Side-chain replacements in a minibinder against a cellobiose-specific PTS IIA component

The binder covered a helical surface on the cellobiose-specific IIA component of a Bacillota phosphotransferase system (PTS). Methionines and other nonpolar residues formed the middle of this surface, with charged and polar groups around them.

Target sequence: MSEKEKKVLEETEESPLVPVAMQIIMHAGDARLRITDALKSAKQFDFKRADEEMKEAKHEITLAHNCQTEIIQDEASGISYGFSLLFAHAQDTMMTINSEVRMAYEIIDVLKLINEKIS

Starting binder, 66 residues: SAEYAEFKRQFKEMVYRLLRRAKKEGNPGLIRLKLTEWASLGREEQKAFIADFIAKDAPLAAAEAQ

Predicted complex (target, then binder):
């Protein structure tokens, strides 16, 4: 392995971004589980429970965002952590979960309309 | 819970193994490929994915350490 490749991989592995990235990915995963549970509840027309589960998902998303706040503030002040592919993936994952929340609310709204028509 | 704590430990082990494997093979794209595959799975399949990755990586890593 070239010295340049070794330096890049060592910085990524030992980067303070790696533990932050893992926390973000875990919170995003927990949020996805809550979204899945909310959709299961909504399919049973349990909209009170579905709403509660969506709130839990949004809380996990907030925790994911909070994990990176200090990093973003440091970079805005001119501190550089270098590139971390894992951290970039974590941010992408967090943005994907935001989209899943929006789509889940649309699905829940459709299920509410269906419930009104069949009741 | 103890199950969730163990899942987190195994996930962290997979990520560090993945980082080392990507470095060893000169393939940083492996990180995104594996994590994207994993993220598309339900929780039980995610547990199985982690176990399979570690089972395949551990003997390679042990041989490389000798």
């Amino acid at each position: 392995m070239s010295e340049k490749e070794k330096k890049v991989l060592e910085e990524t592995e030992e980067s303070p971004l790696v533990p932050v990235a893992m926390q973000i990915i875990m919170h995003a995963g927990d949020a996805r589980l809550r979204i899945t549970d909310a959709l299961k509840s909504a399919k049973q027309f349990d909209f009170k429970r579905a709403d509660e589960e969506m709130k839990e998902a949004k809380h996990e998303i907030t925790l994911a965002h909070n994990c990176q706040t200090e990093i973003i503030q440091d970079e805005a002040s001119g501190i550089s952590y270098g590139f971390s592919l894992l951290f970039a993936h974590a941010q992408d994952t967090m943005m994907t979960i935001n989209s899943e929340v929006r789509m889940a609310y649309e699905i829940i709204d459709v299920l509410k309309l269906i419930n009104e028509k069949i009741s | 819970s103890a199950e969730y704590a163990e899942f987190k430990r195994q996930f962290k082990e997979m990520v560090y193994r993945l980082l080392r494997r990507a470095k060893k093979e000169g393939n940083p794209g492996l990180i995104r490929l594996k994590l994207t595959e994993w993220a598309s799975l339900g929780r039980e399949e995610q547990k199985a994915f982690i176990a399979d990755f570690i089972a395949k990586d551990a003997p390679l890593a042990a041989a490389e350490a000798q």

All structures and outcomes here were computed rather than measured, so the predicted effects on binding may be mistaken.

At the start, the binder's first helix lay across target V18, M22, I25 and M26. Its second helix reached target L85, H89 and D92, and its third paired with target D30. Each trial was built on and compared with the reference, the best design up to that point.

In trial 1, Y16F/K23E was predicted to diminish binding sharply. Binder Y16 had rested on target V18 and M22, while K23 had only grazed target L9, E10 and E13. The variant could not be placed reliably. A new negative charge near two target glutamates may have been unfavorable, but its effect could not be separated from losing the tyrosine hydroxyl.

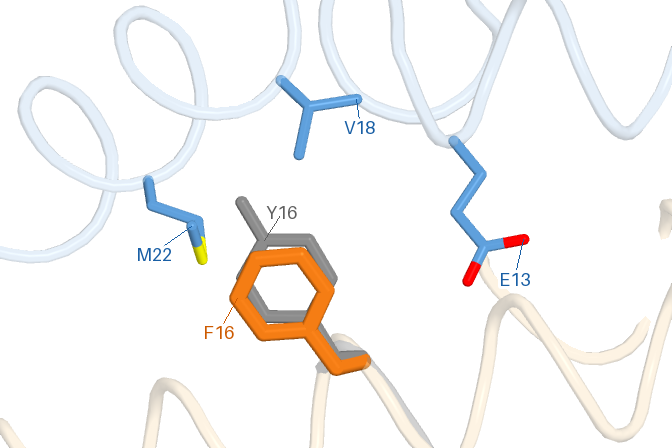
Y16F laid onto the earlier pose beside target E13, V18 and M22, with the old side chain gray, the new one orange and target residues blue. Here and below, any dashes link polar atoms that lie close in one sampled model; the description keeps to bonds found in a majority of the models.

Trial 2 made the replacement I31L, which was expected to hurt. Binder I31, in the second helix, had leaned on target L85, and leucine left the binding position uncertain. The two side chains are equally large and similarly nonpolar, so the position of the branch probably mattered.

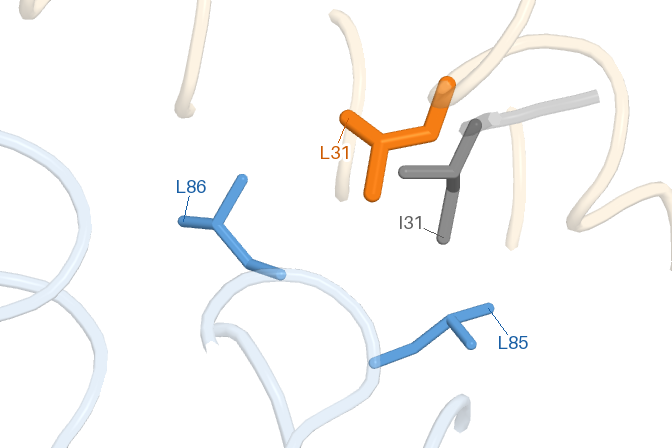
I31L with target L85 and L86.

With R32F in trial 3, predicted affinity decreased. Binder R32 had formed a salt bridge with target D92, and no dependable arrangement emerged without it. An uncharged ring cannot pair with a carboxylate, which plausibly explains the loss.

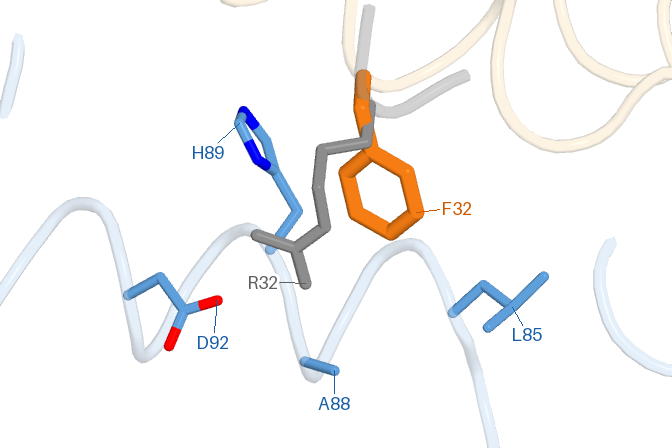
R32F with target L85, A88, H89 and D92.

For F11M/A22L in trial 4, the predicted effect was negative. Binder F11 had nestled among target M22, I25 and M26, whereas binder A22 had hardly reached target L9. The variant's placement was uncertain, and either the lost ring or the added bulk could have contributed.

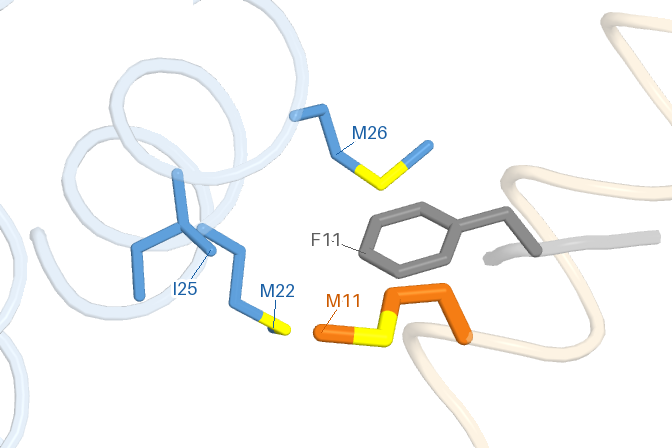
F11M with target M22, I25 and M26.

Trial 5, F11L, was predicted to destabilize the complex greatly. The model no longer settled on a binding position. Leucine is nonpolar but lacks the broad face of phenylalanine, which may have been needed to span target M22, I25 and M26.

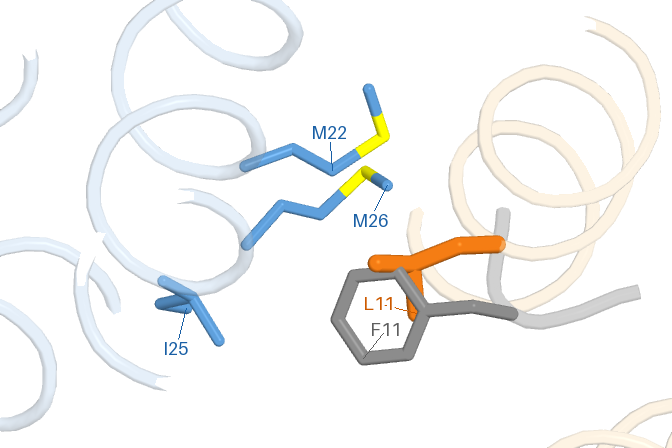
F11L with target M22, I25 and M26.

K23M, in trial 6, was expected to hurt considerably. Binder K23 sat in the first helix at the edge of the interface, and methionine there gave no trustworthy model of the complex. Lysine's charge may have suited nearby target E10 and E13, though such faint contacts hardly explained so large a loss.

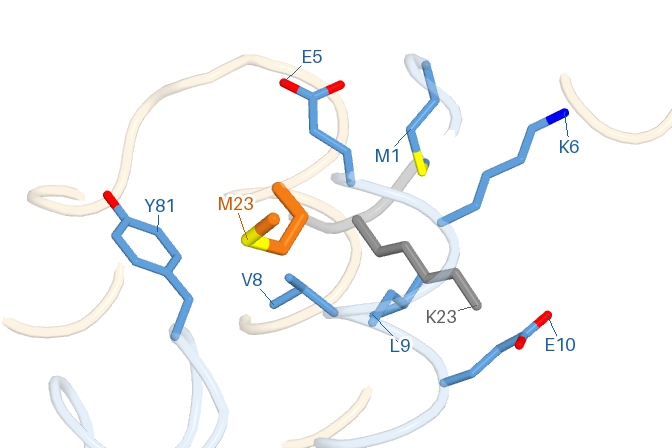
K23M with target residues including V8, L9 and E10.

Trial 7 introduced L41K, and predicted affinity increased. Neither side chain at this binder loop position made lasting contact with the target. Elsewhere, binder Y16 gained contact with target E13, L19 reached target E11, and R20 formed a salt bridge with target E13. The benefit was presumably indirect, perhaps because lysine suited the loop or the target's acidic surface. This design became the reference.

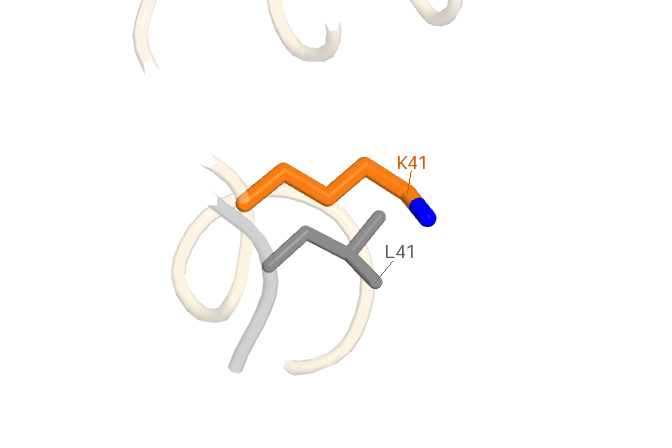
L41K, with no target residue close enough to be drawn.

In trial 8, K23S was predicted to diminish binding. Lysine had brushed target E10, and the short serine made no sustained contact. Binder I31 picked up target L85, but L19 lost target E11. Reach and positive charge may both have been useful at this edge.

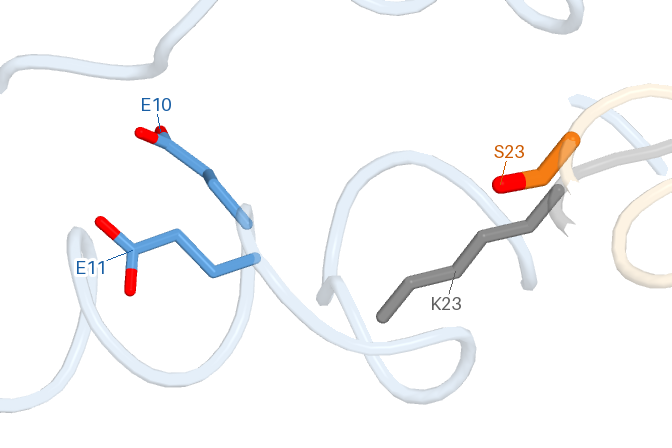
K23S with target E10 and E11.

The predicted effect of Y4I/L35I in trial 9 was strongly negative. Binder Y4 had lain against target M26 and hydrogen-bonded to target D30, and L35 had rested on target H89. Isoleucine cannot supply that hydrogen bond and branches closer to the backbone than leucine. The variant had no reliable placement, and neither replacement could be singled out.

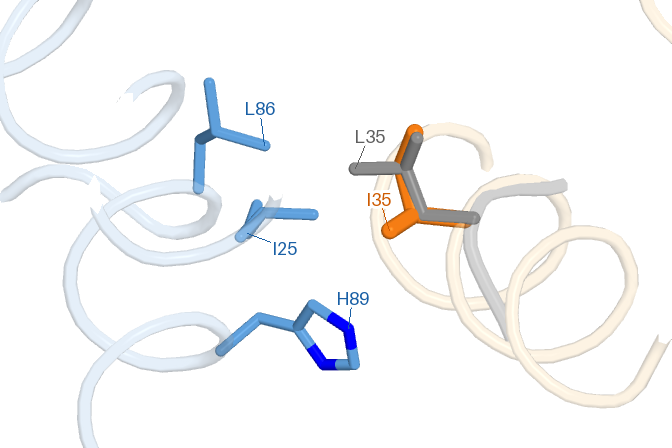
L35I with target I25, L86 and H89.

Trial 10 combined T36I/R43Q and was predicted to destabilize the complex severely. Binder T36 had scarcely met target H89, but R43, in the third helix, had made a salt bridge with target D30 and lain along target L33. The variant's position was unresolved. Losing the charge pair was a plausible cause, although T36I may have contributed.

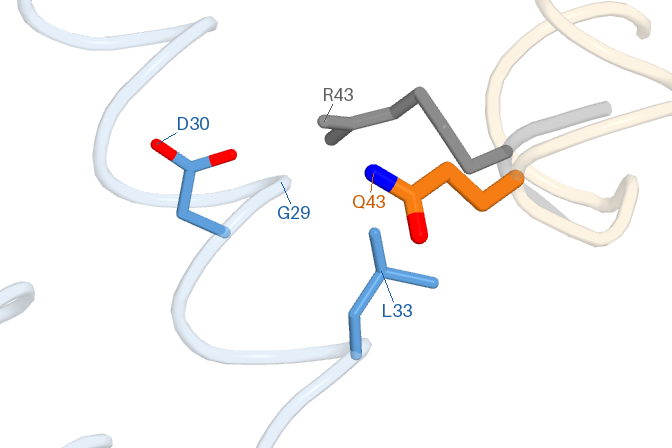
R43Q laid onto the earlier pose beside target G29, D30 and L33.

With F7T/L19F in trial 11, predicted affinity decreased steeply. Binder F7 had covered part of target M26, and L19 had fitted against target E11, E13 and V18. No convincing complex emerged. Threonine may have left the methionine exposed, phenylalanine may have crowded the other site, or both.

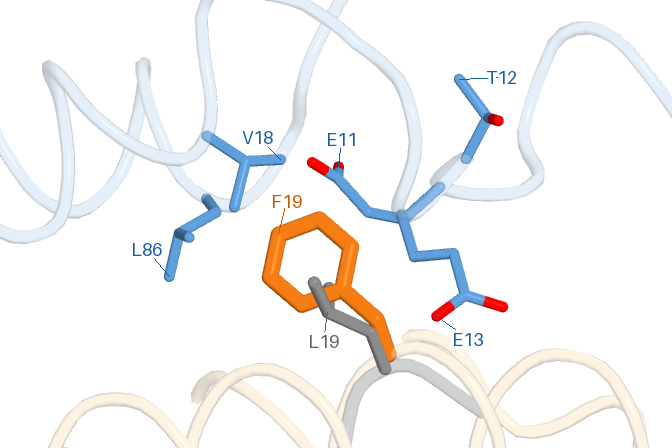
L19F laid onto the earlier pose beside target E11, T12, E13, V18 and L86.

F11P/K23E, in trial 12, was expected to hurt badly. It removed the binder's ring from target M22, I25 and M26 and put a negative charge near target E10, leaving the binding position undetermined. Proline also lacks the backbone amide hydrogen that a helix uses, so it may have distorted the first helix.

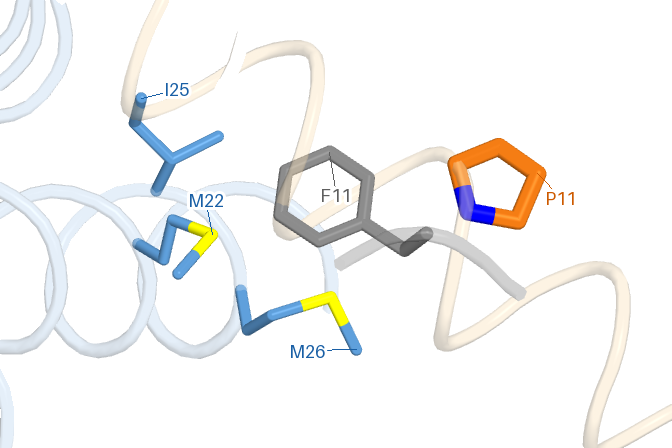
F11P laid onto the earlier pose beside target M22, I25 and M26.

In trial 13, W38F/A39E was predicted to boost binding substantially. Binder W38 had by then only skimmed target I25, and F38 made no persistent contact. Binder A39 had offered just a backbone hydrogen bond to target R32. E39 kept that bond, lay against target I25, H89 and T93, and hydrogen-bonded to the latter two, while binder L19 gained target L86. Glutamate's reach and hydrogen-bond acceptors seemed well suited to this polar patch, although the smaller ring may also have helped. Both replacements joined L41K in the reference.

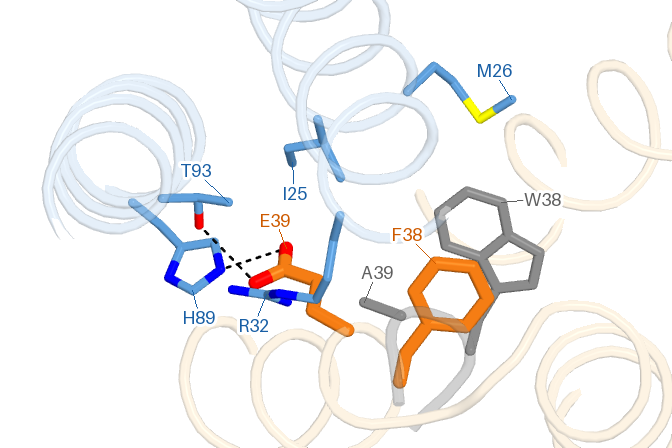
A39E and W38F with target I25, M26, R32, H89 and T93.

Trial 14 tested L19K, with a large negative predicted effect. Binder L19 had bridged target V18 and L86. Lysine kept V18 and formed a salt bridge with target E14, but let go of L86. Binder R20 also lost its salt bridge with target E13, and I31 lost target L86. The new charge pair apparently could not repay the disruption around this nonpolar site.

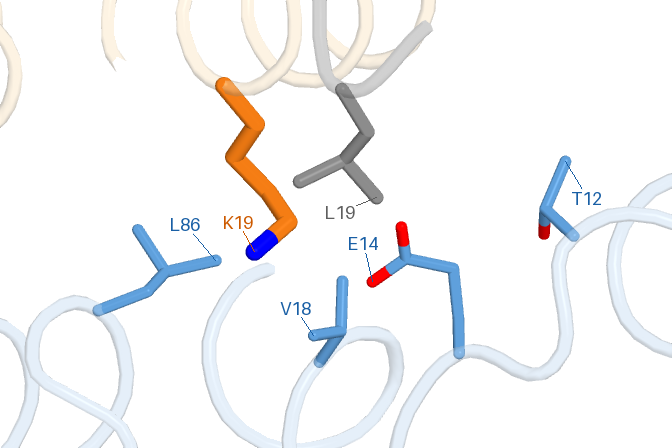
L19K with target T12, E14, V18 and L86.

For F11M/Y16I in trial 15, predicted affinity decreased markedly. Binder M11 retained target I25 and M26 but lost M22. Y16 had covered target E13, V18 and M22, whereas isoleucine only grazed E13 and V18. Binder K23 gained target E10, but both rings had gone from target M22, which probably mattered more.

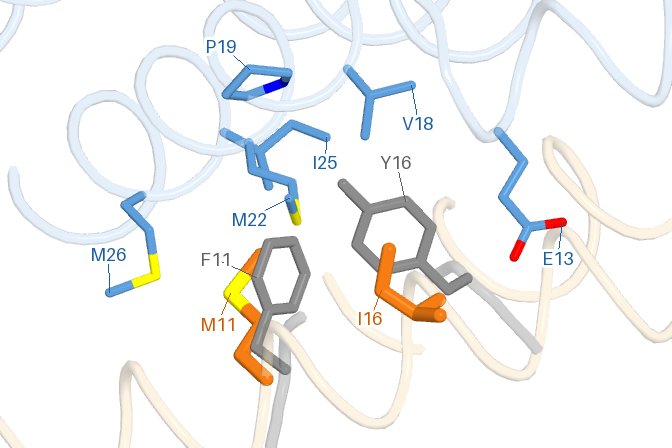
F11M and Y16I with target E13, V18, P19, M22, I25 and M26.

Trial 16, E39N/R43Q, was predicted to diminish binding greatly. Binder E39 had hydrogen-bonded to target H89 and T93, and R43 had paired with target D30. With shorter, neutral side chains at both positions, the binder could not be located with confidence. Either polar anchor, or both, may have been weakened.

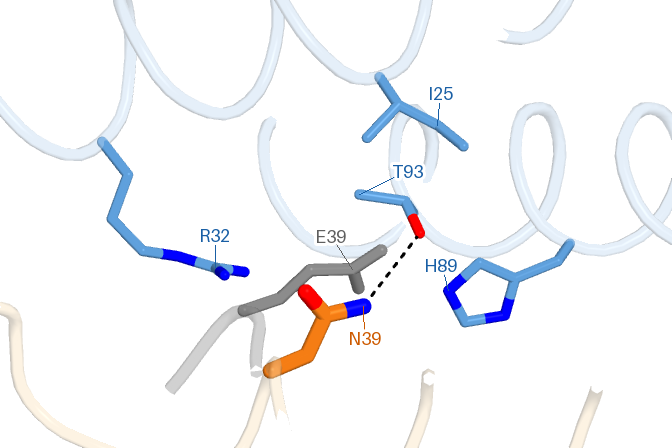
E39N with target I25, R32, H89 and T93.

K8I/K23L in trial 17 was expected to hurt a great deal. Binder I8 touched target M26 as lysine had, but L23 kept only target V8 of the V8 and L9 contacts made by K23. Binder Y4 lost target M26, I31 lost target L86, and binder R32 lost target H89. These scattered losses suggested a general loosening, attributable to neither replacement alone.

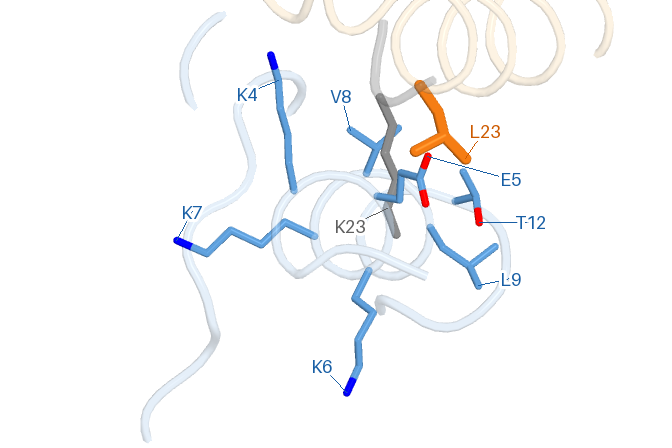
K23L with target residues including V8, L9 and T12.

In trial 18, F11M alone was predicted to destabilize the complex. Methionine again held target I25 and M26 but missed M22, supporting the idea that the ring's breadth mattered. The loss was smaller than in trial 15, suggesting that Y16I had carried its own cost.

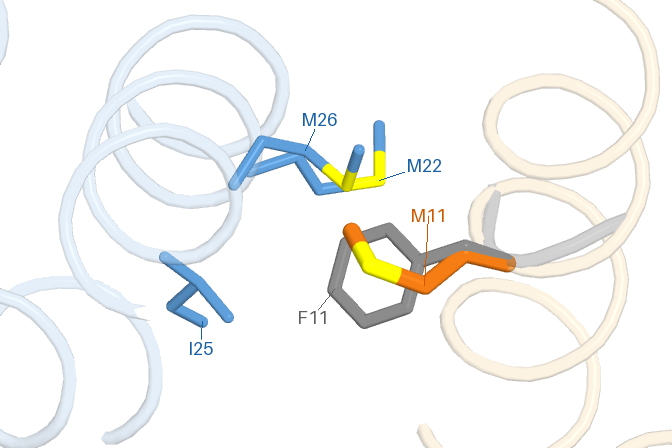
F11M with target M22, I25 and M26.

The best design overall was that of trial 13, carrying W38F/A39E/L41K. Its interface was modelled with confidence, and it was predicted to bind much better than the starting design.

Final binder: SAEYAEFKRQFKEMVYRLLRRAKKEGNPGLIRLKLTEFESKGREEQKAFIADFIAKDAPLAAAEAQ

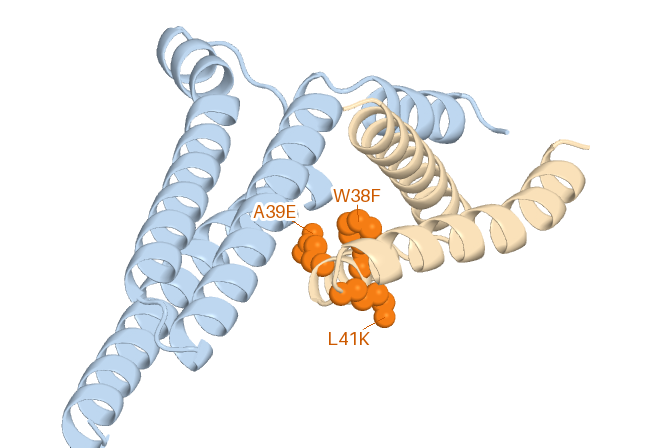
The whole final complex, with the target pale blue, the binder pale orange and side chains that differ from the start as orange spheres.

The predictions favored broad nonpolar cover over target M22, I25 and M26, centered on binder F11 and flanked by Y4, F7 and Y16. They also favored leucine at binder position 19 against target V18 and L86, and isoleucine at 31 beside L86.

Around this core, the favored design matched polar groups. Binder R20, R32 and R43 paired with target E13, D92 and D30, respectively, and binder E39, introduced alongside F38, hydrogen-bonded to target H89 and T93. Of these four positions, only 32 was tested alone. Lysine was preferred at binder positions 23 and 41 despite little or no direct contact.

The predictions argued against removing the ring at binder position 11, putting lysine at 19, swapping isoleucine for leucine at 31, or giving up the positive charge at 23 or 32.